# Antibody Fv variants against a ribbon-helix-helix protein

The target was a ribbon-helix-helix domain-containing protein from Alphaproteobacteria.

Target sequence (residues cited without a prefix): MRKFSVIIAGRHATSISLEDEFYAALCALAAERNMTLNKLVTEIDGTRTTPNLSSALRLYVLKSLLEKLKSAQA

Starting Fv (heavy chain H:, light chain L:, each numbered sequentially): VH: QVQLVQSGAEVKKPGASVKVSCKASGYTFTYYFMNWVRQAPRQGLEWMGMIFPYNGFTRYAQKFKDRVTMTRDTSTSTVYMELSSLRSEDTAVYYCARLMWVIEENEQNEYWGQGTLVTVSS VL: DIVMTQTPLSLSVTPGQPASISCRSSESLEDSYGIIELYWYLHKPGQPPQLLIYLNSYRYSGVPDRFSGSGSGTDFTLKISRVEAEDVGVYYCMQNYNGRRTFGGGTKVEIK

The two are predicted to dock like this:
């Protein structure tokens, strides 16, 4: 489990825990989009439909990897 | 404790290449970007690029993109920066650094190597 | 790459007096997420650079509260409310808006 903080909407740091594999994948996805992790998490937080941010982040990773898989198969 | 230990000083001729190593210890090497920053004599700091050891992803400053290559060896927790077609203005101290990417709880967020002097002279 | 321009190039300050350092970016550092990836560093001879301020206005751990950062758009300022002897060195702003970091040219702060 990786534990890190992001600053959302100019507020106190929000603490997030992710399994190491999800954390590394999320960092790689942020870098690919020319974003820091704070920016990507802020984007996902602002567009999520689930009440749990860690769950939204894991789903983002999963959906992103599934999209990459579809593109590689095409 | 986190340490970044760089290879020793180098003297090169114009047109040559240099490869500086940075060995990391005290943390999970693959989970953090490694950056390279240089400072020429009496000059400011200059970011050269970064590598993500997890997957080898690199991003380079535009100024260096055609001359710099960053690689890593996950079995030795070592990052390499190679700068080709050296010129006298490439004389500088080259640092590897783990720069803030996100706020890591319960630890320091930035670590710098000791620096490697590269001298380019004819 | 985004160009960062610092002024002044050097600053000589009487101990206990305030100092102000300006940093201007060639492009806006504000995005739709409300995050400003602007950082301030102090570089003392013989030491690696030290992070002072992250994300424009947040003090890094252990940094005295006499240091403050502010700004928006393309204009950013580091203020030292009372300069002390240990504050001597070269100050740099740095941006990481698009994952390609660039430093300003530096501002040397001295005690007169």
């Amino acid at each position: 489990m990786r534990k890190f903080s992001v600053i959302i909407a100019g507020r106190h740091a929000t603490s997030i825990s992710l399994e190491d594999e999800f954390y590394a994948a999320l960092c790689a996805l942020a870098a690919e989009r020319n974003m820091t992790l704070n920016k990507l998490v802020t984007e996902i937080d602002g567009t999520r439909t689930t009440p749990n941010l860690s769950s939204a982040l894991r789903l983002y990773v999963l959906k992103s990897l599934l999209e990459k898989l579809k593109s590689a198969q095409a | 404790q986190v340490q970044l230990v760089q290879s020793g000083a180098e003297v090169k001729k114009p047109g040559a290449s240099v490869k500086v190593s940075c060995k990391a210890s005290g943390y999970t090497f693959t989970y953090y970007f490694m950056n390279w920053v240089r400072q020429a004599p009496r000059q400011g700091l200059e970011w050269m690029g970064m590598i993500f050891p997890y997957n080898g992803f690199t991003r380079y400053a535009q100024k260096f993109k055609d001359r710099v290559t960053m690689t890593r060896d996950t079995s030795t927790s070592t990052v390499y920066m190679e700068l080709s077609s050296l010129r006298s203005e490439d004389t500088a101290v080259y640092y590897c650094a783990r720069l803030m990417w996100v706020i890591e709880e319960n630890e320091q967020n930035e670590y710098w190597g000791q620096g490697t002097l590269v001298t380019v002279s004819s | 790459d985004i160009v960062m321009t610092q002024t002044p190039l050097s600053l000589s300050v009487t101990p206990g007096q305030p100092a102000s350092i300006s940093c201007r970016s060639s492009e806006s550092l504000e995005d739709s997420y409300g995050i400003i990836e602007l950082y301030w560093y102090l570089h003392k001879p013989g030491q690696p650079p030290q992070l002072l301020i992250y994300l424009n206005s947040y003090r890094y751990s252990g940094v005295p509260d006499r240091f403050s950062g502010s700004g928006s758009g393309t204009d950013f300022t580091l203020k030292i409310s009372r300069v002390e002897a240990e504050d001597v060195g070269v100050y740099y702003c740095m941006q990481n808006y698009n994952g390609r970091r660039t430093f300003g040219g530096g501002t040397k702060v001295e005690i007169k």

All structures and binding effects described here were computed, not measured.

## H:Y31A/L:G99Y

H:Y31A/L:G99Y ranked lower than the starting design, the first incumbent. In CDR-L3, the new tyrosine lay against A30, A31, M35 and T36 and hydrogen-bonded to the M35 backbone. In CDR-H1, alanine gave up the packing of H:Y31 on helix residues D20 and A24. Either mutation could have caused the drop.

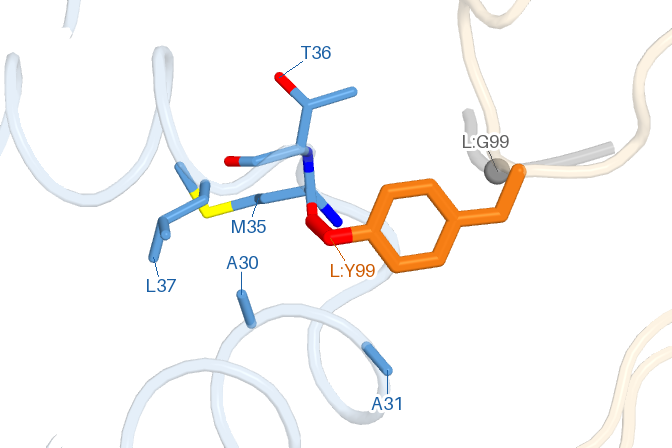
L:G99Y near A30, A31, M35 and T36, with the old side chain gray, the new one orange and target residues blue. These views use one predicted model apiece and draw its polar contacts as dashes; a bond that most other predictions lack is treated as absent in the text.

## H:W101R/H:E104V

Predicted binding was greatly reduced by H:W101R/H:E104V in CDR-H3. The tryptophan had rested on T36 and L37, while the glutamate had formed a salt bridge with R2 and a hydrogen bond to Y23. The variant could not be placed reliably on the target. Putting a charge beside L37 and removing the partner of R2 were both plausible costs.

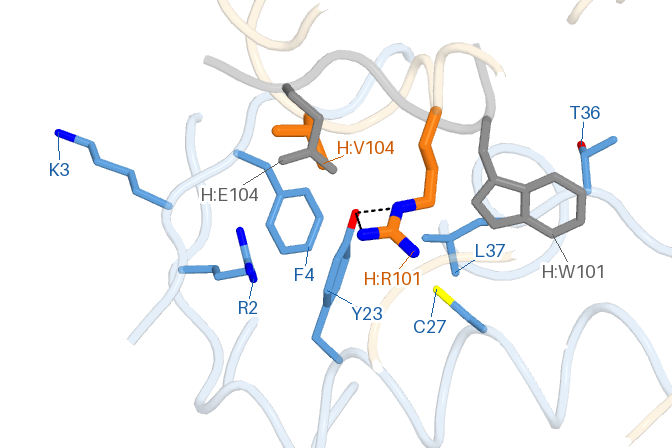
H:W101R/H:E104V with R2, Y23, T36 and L37.

## L:Y97D

L:Y97D in CDR-L3 was predicted to be strongly deleterious. The tyrosine's backbone had hydrogen-bonded to K39, whereas aspartate held no stable contact, and CDR-H3 packing on F4 and I7 also disappeared. Because the lost bond came from the main chain, the ring may have served to position the loop.

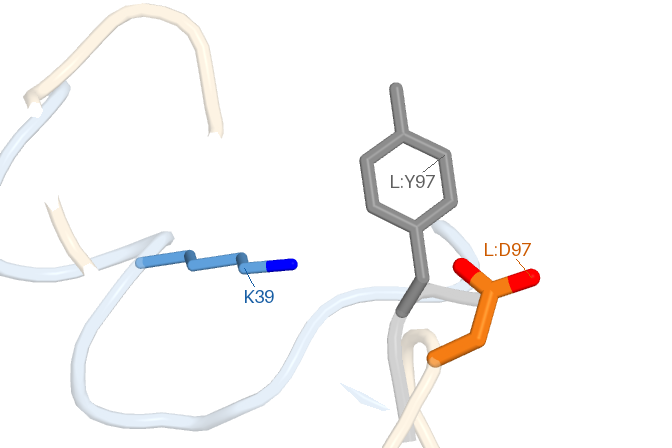
L:Y97D beside K39.

## H:T30I/H:E105Y

H:T30I/H:E105Y ranked higher and became the incumbent. Position H:30 in CDR-H1 made no lasting target contact before or after. In CDR-H3, tyrosine packed only on strand residue S5, replacing a glutamate that had contacted F4, paired with K3 and hydrogen-bonded to S5 and S15. Nearby, H:W101 gained contact with C27. These changes did not readily explain the gain, and neither mutation was tested alone.

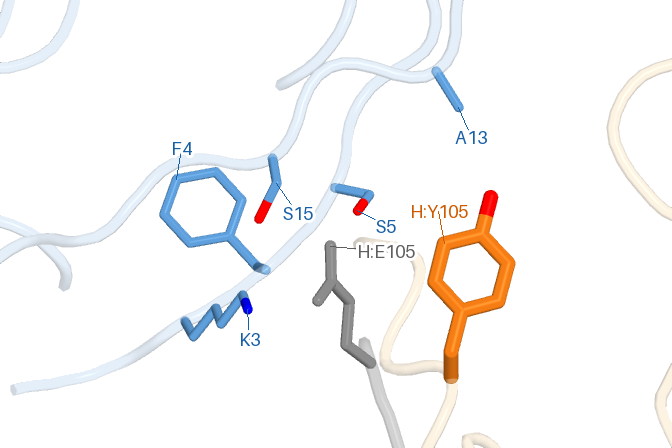
H:E105Y with K3, F4, S5 and S15.

## L:Y97L

With L:Y97L, the Fv was less likely to bind, by the model. Leucine only grazed T36, and the backbone hydrogen bond to K39 was again lost. Since a hydrophobic replacement also fell short, the loop probably depended on something more specific to tyrosine, such as its shape.

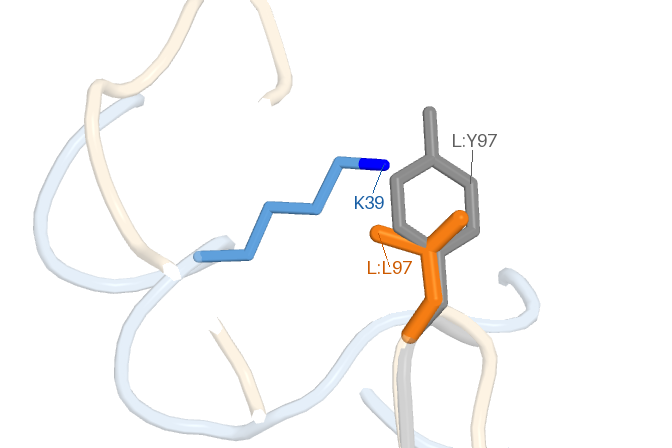
L:Y97L next to K39.

## H:W101F

H:W101F reduced predicted binding. Phenylalanine retained C27 and L37 but no longer reached T36, and H:I103 lost its contact with I7. The larger indole apparently spanned this mostly nonpolar patch better than a single ring did.

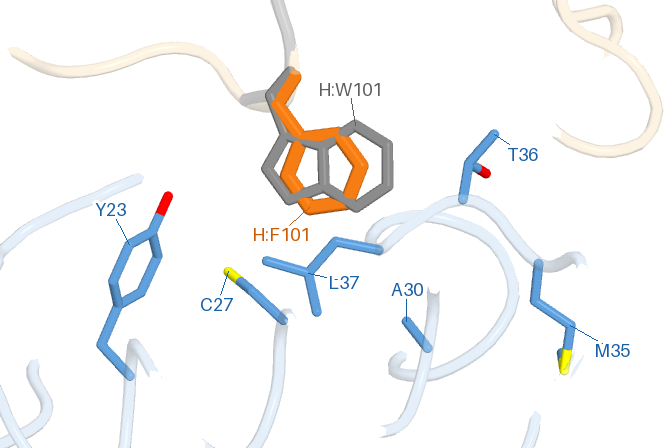
H:W101F among C27, T36 and L37.

## L:G99I

L:G99I improved predicted binding and was carried forward in the new incumbent. Where glycine had made no stable contact, isoleucine nestled against A31 and the adjoining target loop at N34, M35 and T36. L:I35 also gained I7 and I8, and H:Y54 gained A28, although H:R59 lost its hydrogen bond to the A31 backbone. Covering unused surface with a compact hydrophobic side chain likely accounted for the benefit.

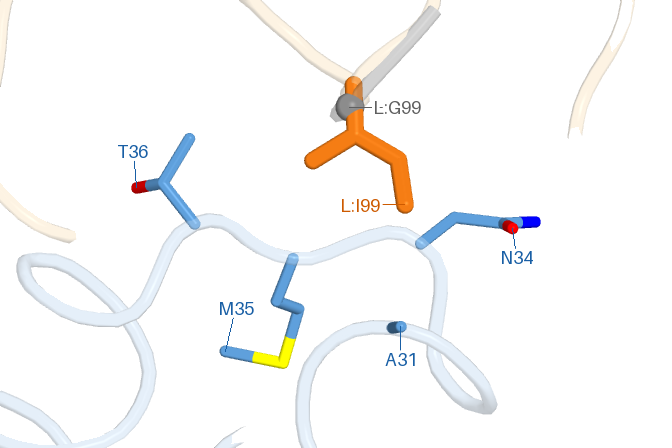
L:G99I with A31, N34, M35 and T36.

## H:V102L/L:I99F

The pair H:V102L/L:I99F ranked far below the incumbent. In CDR-H3, leucine kept F4 and L37 but exchanged V6 for Y23. In CDR-L3, phenylalanine kept A31 and N34 but lost M35 and T36. Both side chains had grown, so a poorer fit at either site was possible.

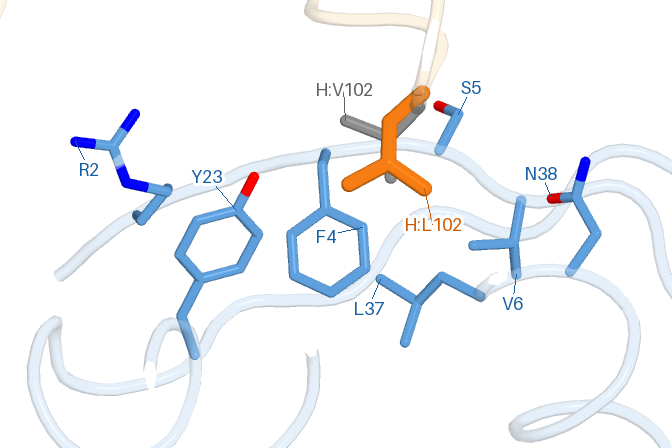
H:V102L among F4, V6, Y23 and L37.

## L:D31Q/L:Y33D

L:D31Q/L:Y33D in CDR-L1 was predicted to be roughly neutral and was not retained. Glutamine replaced the salt bridge to K39 with a hydrogen bond. Aspartate at L:33 merely brushed the target, giving up tyrosine's packing on M35, K39 and E43 and its hydrogen bond to E43. The L:Y97 backbone bond to K39 vanished too, suggesting that its loss alone had not explained the earlier L:97 results.

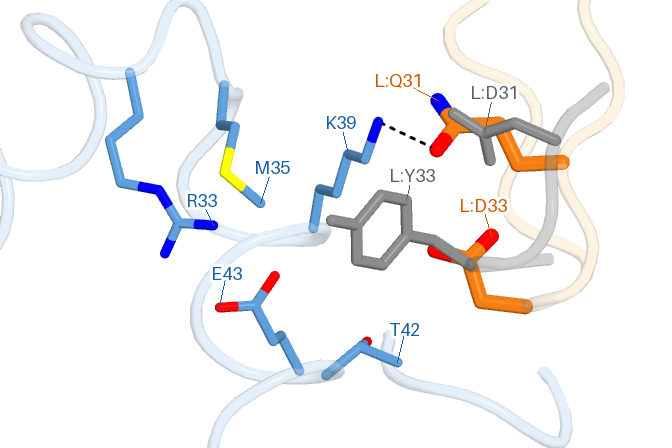
L:D31Q/L:Y33D near M35, K39, T42 and E43.

## H:F52Y

Predicted binding was essentially unchanged by H:F52Y in CDR-H2, so the incumbent stayed. The ring still lay on helix residues A24, C27 and A28, and tyrosine added a hydrogen bond to the A24 backbone. That bond may only have repaid the cost of stripping water from the hydroxyl.

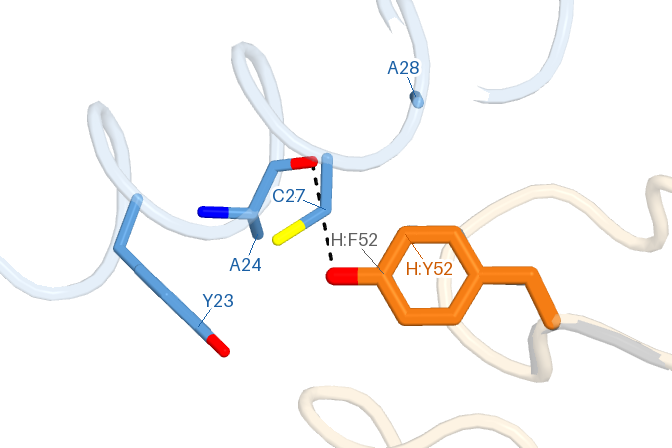
H:F52Y beside A24, C27 and A28.

## H:Y105P

H:Y105P ranked about level with the incumbent and was not adopted. Proline lost the packing on S5 and made only glancing contact with K3 and F4. The tyrosine's contact with this strand therefore seemed to contribute little.

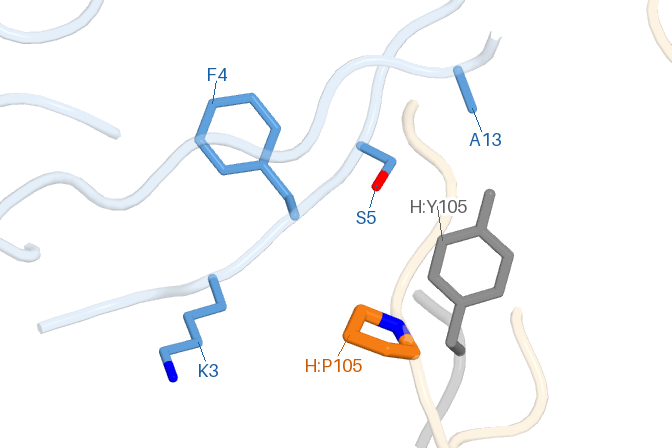
H:Y105P near K3, F4 and S5.

## L:Y97D/L:I99G

By the model, L:Y97D/L:I99G made the Fv much less likely to bind. Neither new residue engaged the target consistently, so the backbone bond to K39 and the packing on A31, N34, M35 and T36 were gone. This agreed with the earlier single mutations, in which tyrosine outranked aspartate and isoleucine outranked glycine.

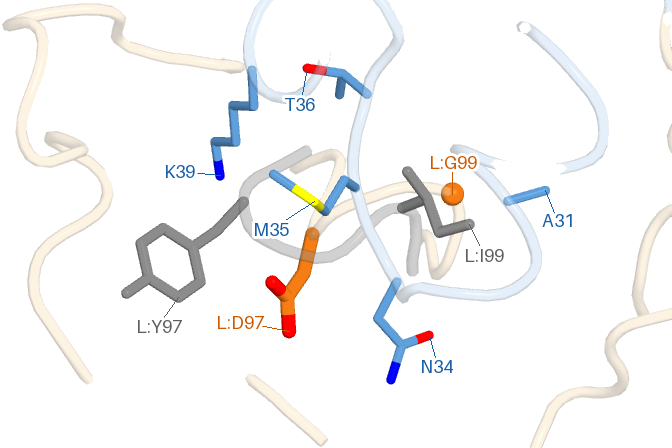
L:Y97D/L:I99G with A31, N34, M35, T36 and K39.

## H:F33Y

H:F33Y in CDR-H1 was predicted to be deleterious. Tyrosine gained a hydrogen bond to the C27 backbone but lost phenylalanine's packing on A31. Neighbouring contacts also lapsed, including H:W101 on C27 and H:Y54 on A28. Accommodating the hydroxyl probably disturbed a close nonpolar fit against the helix.

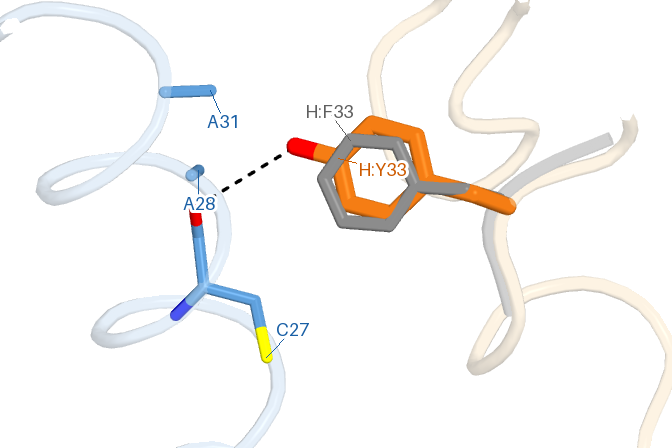
H:F33Y next to C27, A28 and A31.

## H:I103D/L:I99H

H:I103D/L:I99H sharply reduced predicted binding. In CDR-H3, aspartate preserved the main-chain hydrogen bond with S5 but lost isoleucine's packing on S5 and I7. Histidine at L:99 contacted M35 and T36 and bonded to the M35 backbone, while losing A31 and N34. Both mutations put polar groups where hydrophobic ones had packed, a likely cost that could not be apportioned between them.

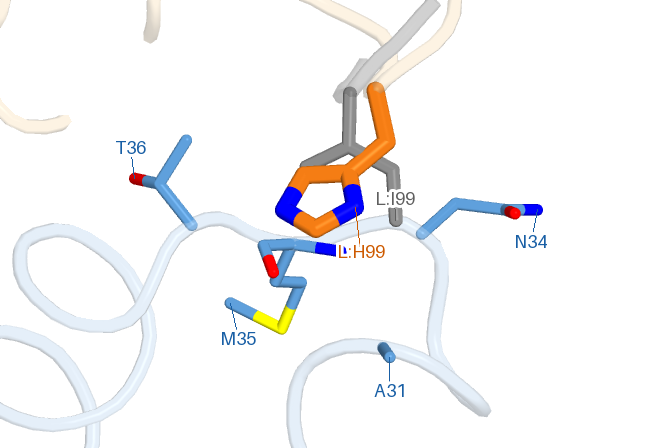
L:I99H near A31, N34, M35 and T36.

## L:I35N

L:I35N in CDR-L1 left predicted binding about the same, and the incumbent was kept. Asparagine traded packing on I7, I8, N38 and K39 for a hydrogen bond to the G10 backbone. The L:D31 salt bridge to K39 and the L:Y33 bond to E43 also disappeared, again suggesting a tolerant loop.

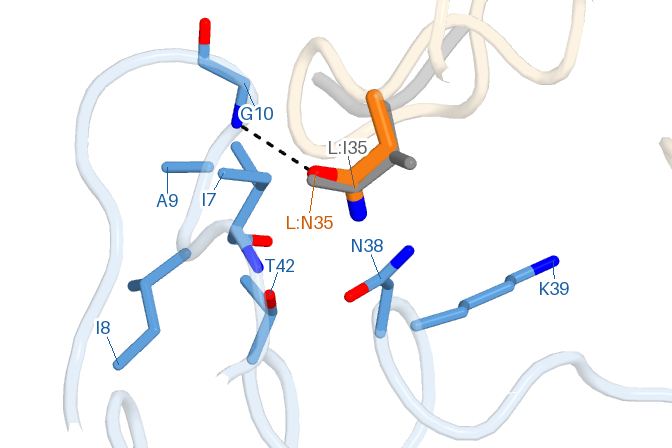
L:I35N with I7, I8, G10, N38 and K39.

## L:I99F

On its own, L:I99F ranked much lower. Phenylalanine touched A31, N34 and M35 but not T36, and H:R59 and H:I103 lost their packing on N34 and I7, respectively. The rigid ring may have been too bulky, shifting the wider interface. This mutation could thus account for the earlier drop with H:V102L/L:I99F, leaving the effect of H:V102L unknown.

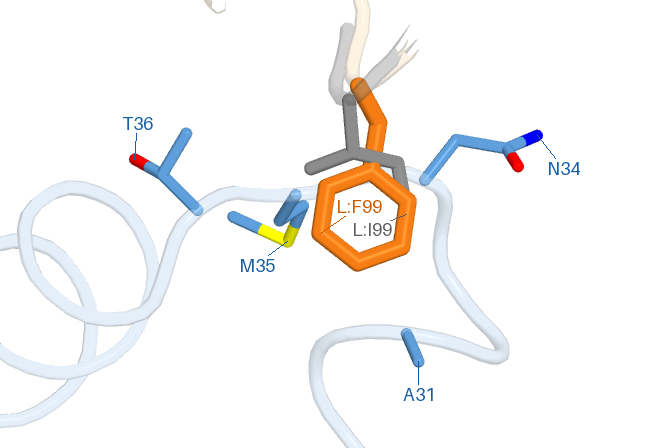
L:I99F beside A31, N34, M35 and T36.

## H:Y54M/H:Y105N

Predicted binding was reduced with H:Y54M/H:Y105N. In CDR-H2, methionine kept A24 but lost A28, while asparagine in CDR-H3 only skimmed K3, S5 and S15. Since H:105 had tolerated proline, H:Y54M was the likelier cause, though it was not isolated.

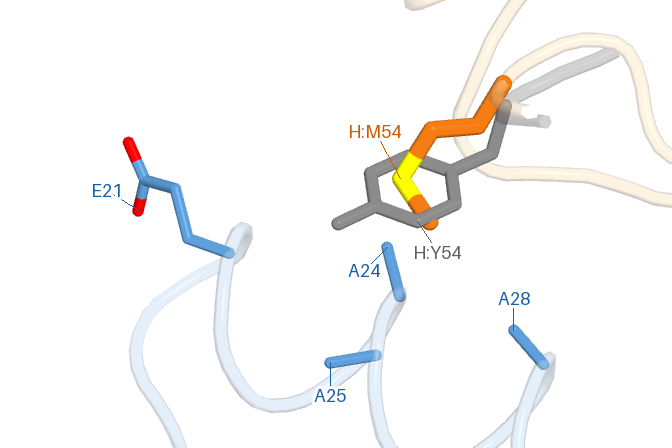
H:Y54M near E21, A24, A25 and A28.

## H:T30I/H:E105Y/L:G99I

The best design overall carried H:T30I/H:E105Y/L:G99I. It ranked far higher than the start, and its interface was predicted with confidence.

Final Fv: VH: QVQLVQSGAEVKKPGASVKVSCKASGYTFIYYFMNWVRQAPRQGLEWMGMIFPYNGFTRYAQKFKDRVTMTRDTSTSTVYMELSSLRSEDTAVYYCARLMWVIEYNEQNEYWGQGTLVTVSS VL: DIVMTQTPLSLSVTPGQPASISCRSSESLEDSYGIIELYWYLHKPGQPPQLLIYLNSYRYSGVPDRFSGSGSGTDFTLKISRVEAEDVGVYYCMQNYNIRRTFGGGTKVEIK

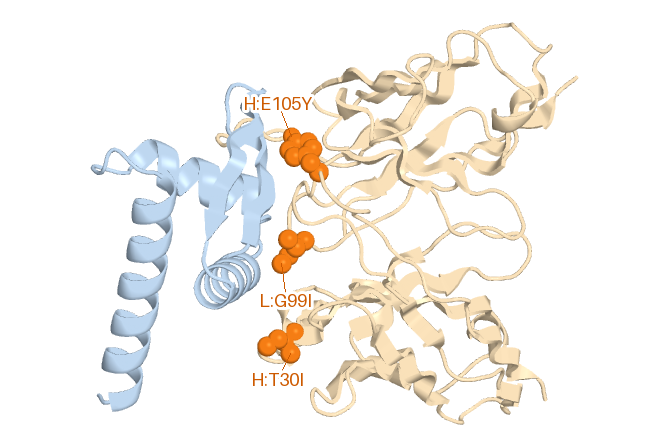
The final complex, with the target pale blue, the binder pale orange and the side chains of H:T30I/H:E105Y/L:G99I as orange spheres.

## What the predictions favored

The predictions favored closely fitted hydrophobic side chains on the target surface from C27 to L37. Single mutations supported tryptophan at H:101, phenylalanine at H:33 and isoleucine at L:99, along with tyrosine at L:97, possibly for loop support. Paired mutations gave weaker grounds for keeping H:I103 on S5 and I7, H:E104 opposite R2, and the aromatic H:Y31 and H:Y54 on the helix around A24. CDR-L1, H:52 and H:105 tolerated some change.

By the model, the changes to avoid were glycine or a bulky ring at L:99, aspartate or leucine at L:97, a smaller ring at H:101 and a hydroxyl at H:33. No variant whose new side chain hydrogen-bonded to the target backbone improved predicted binding, so fit appeared to matter more than added polar contacts.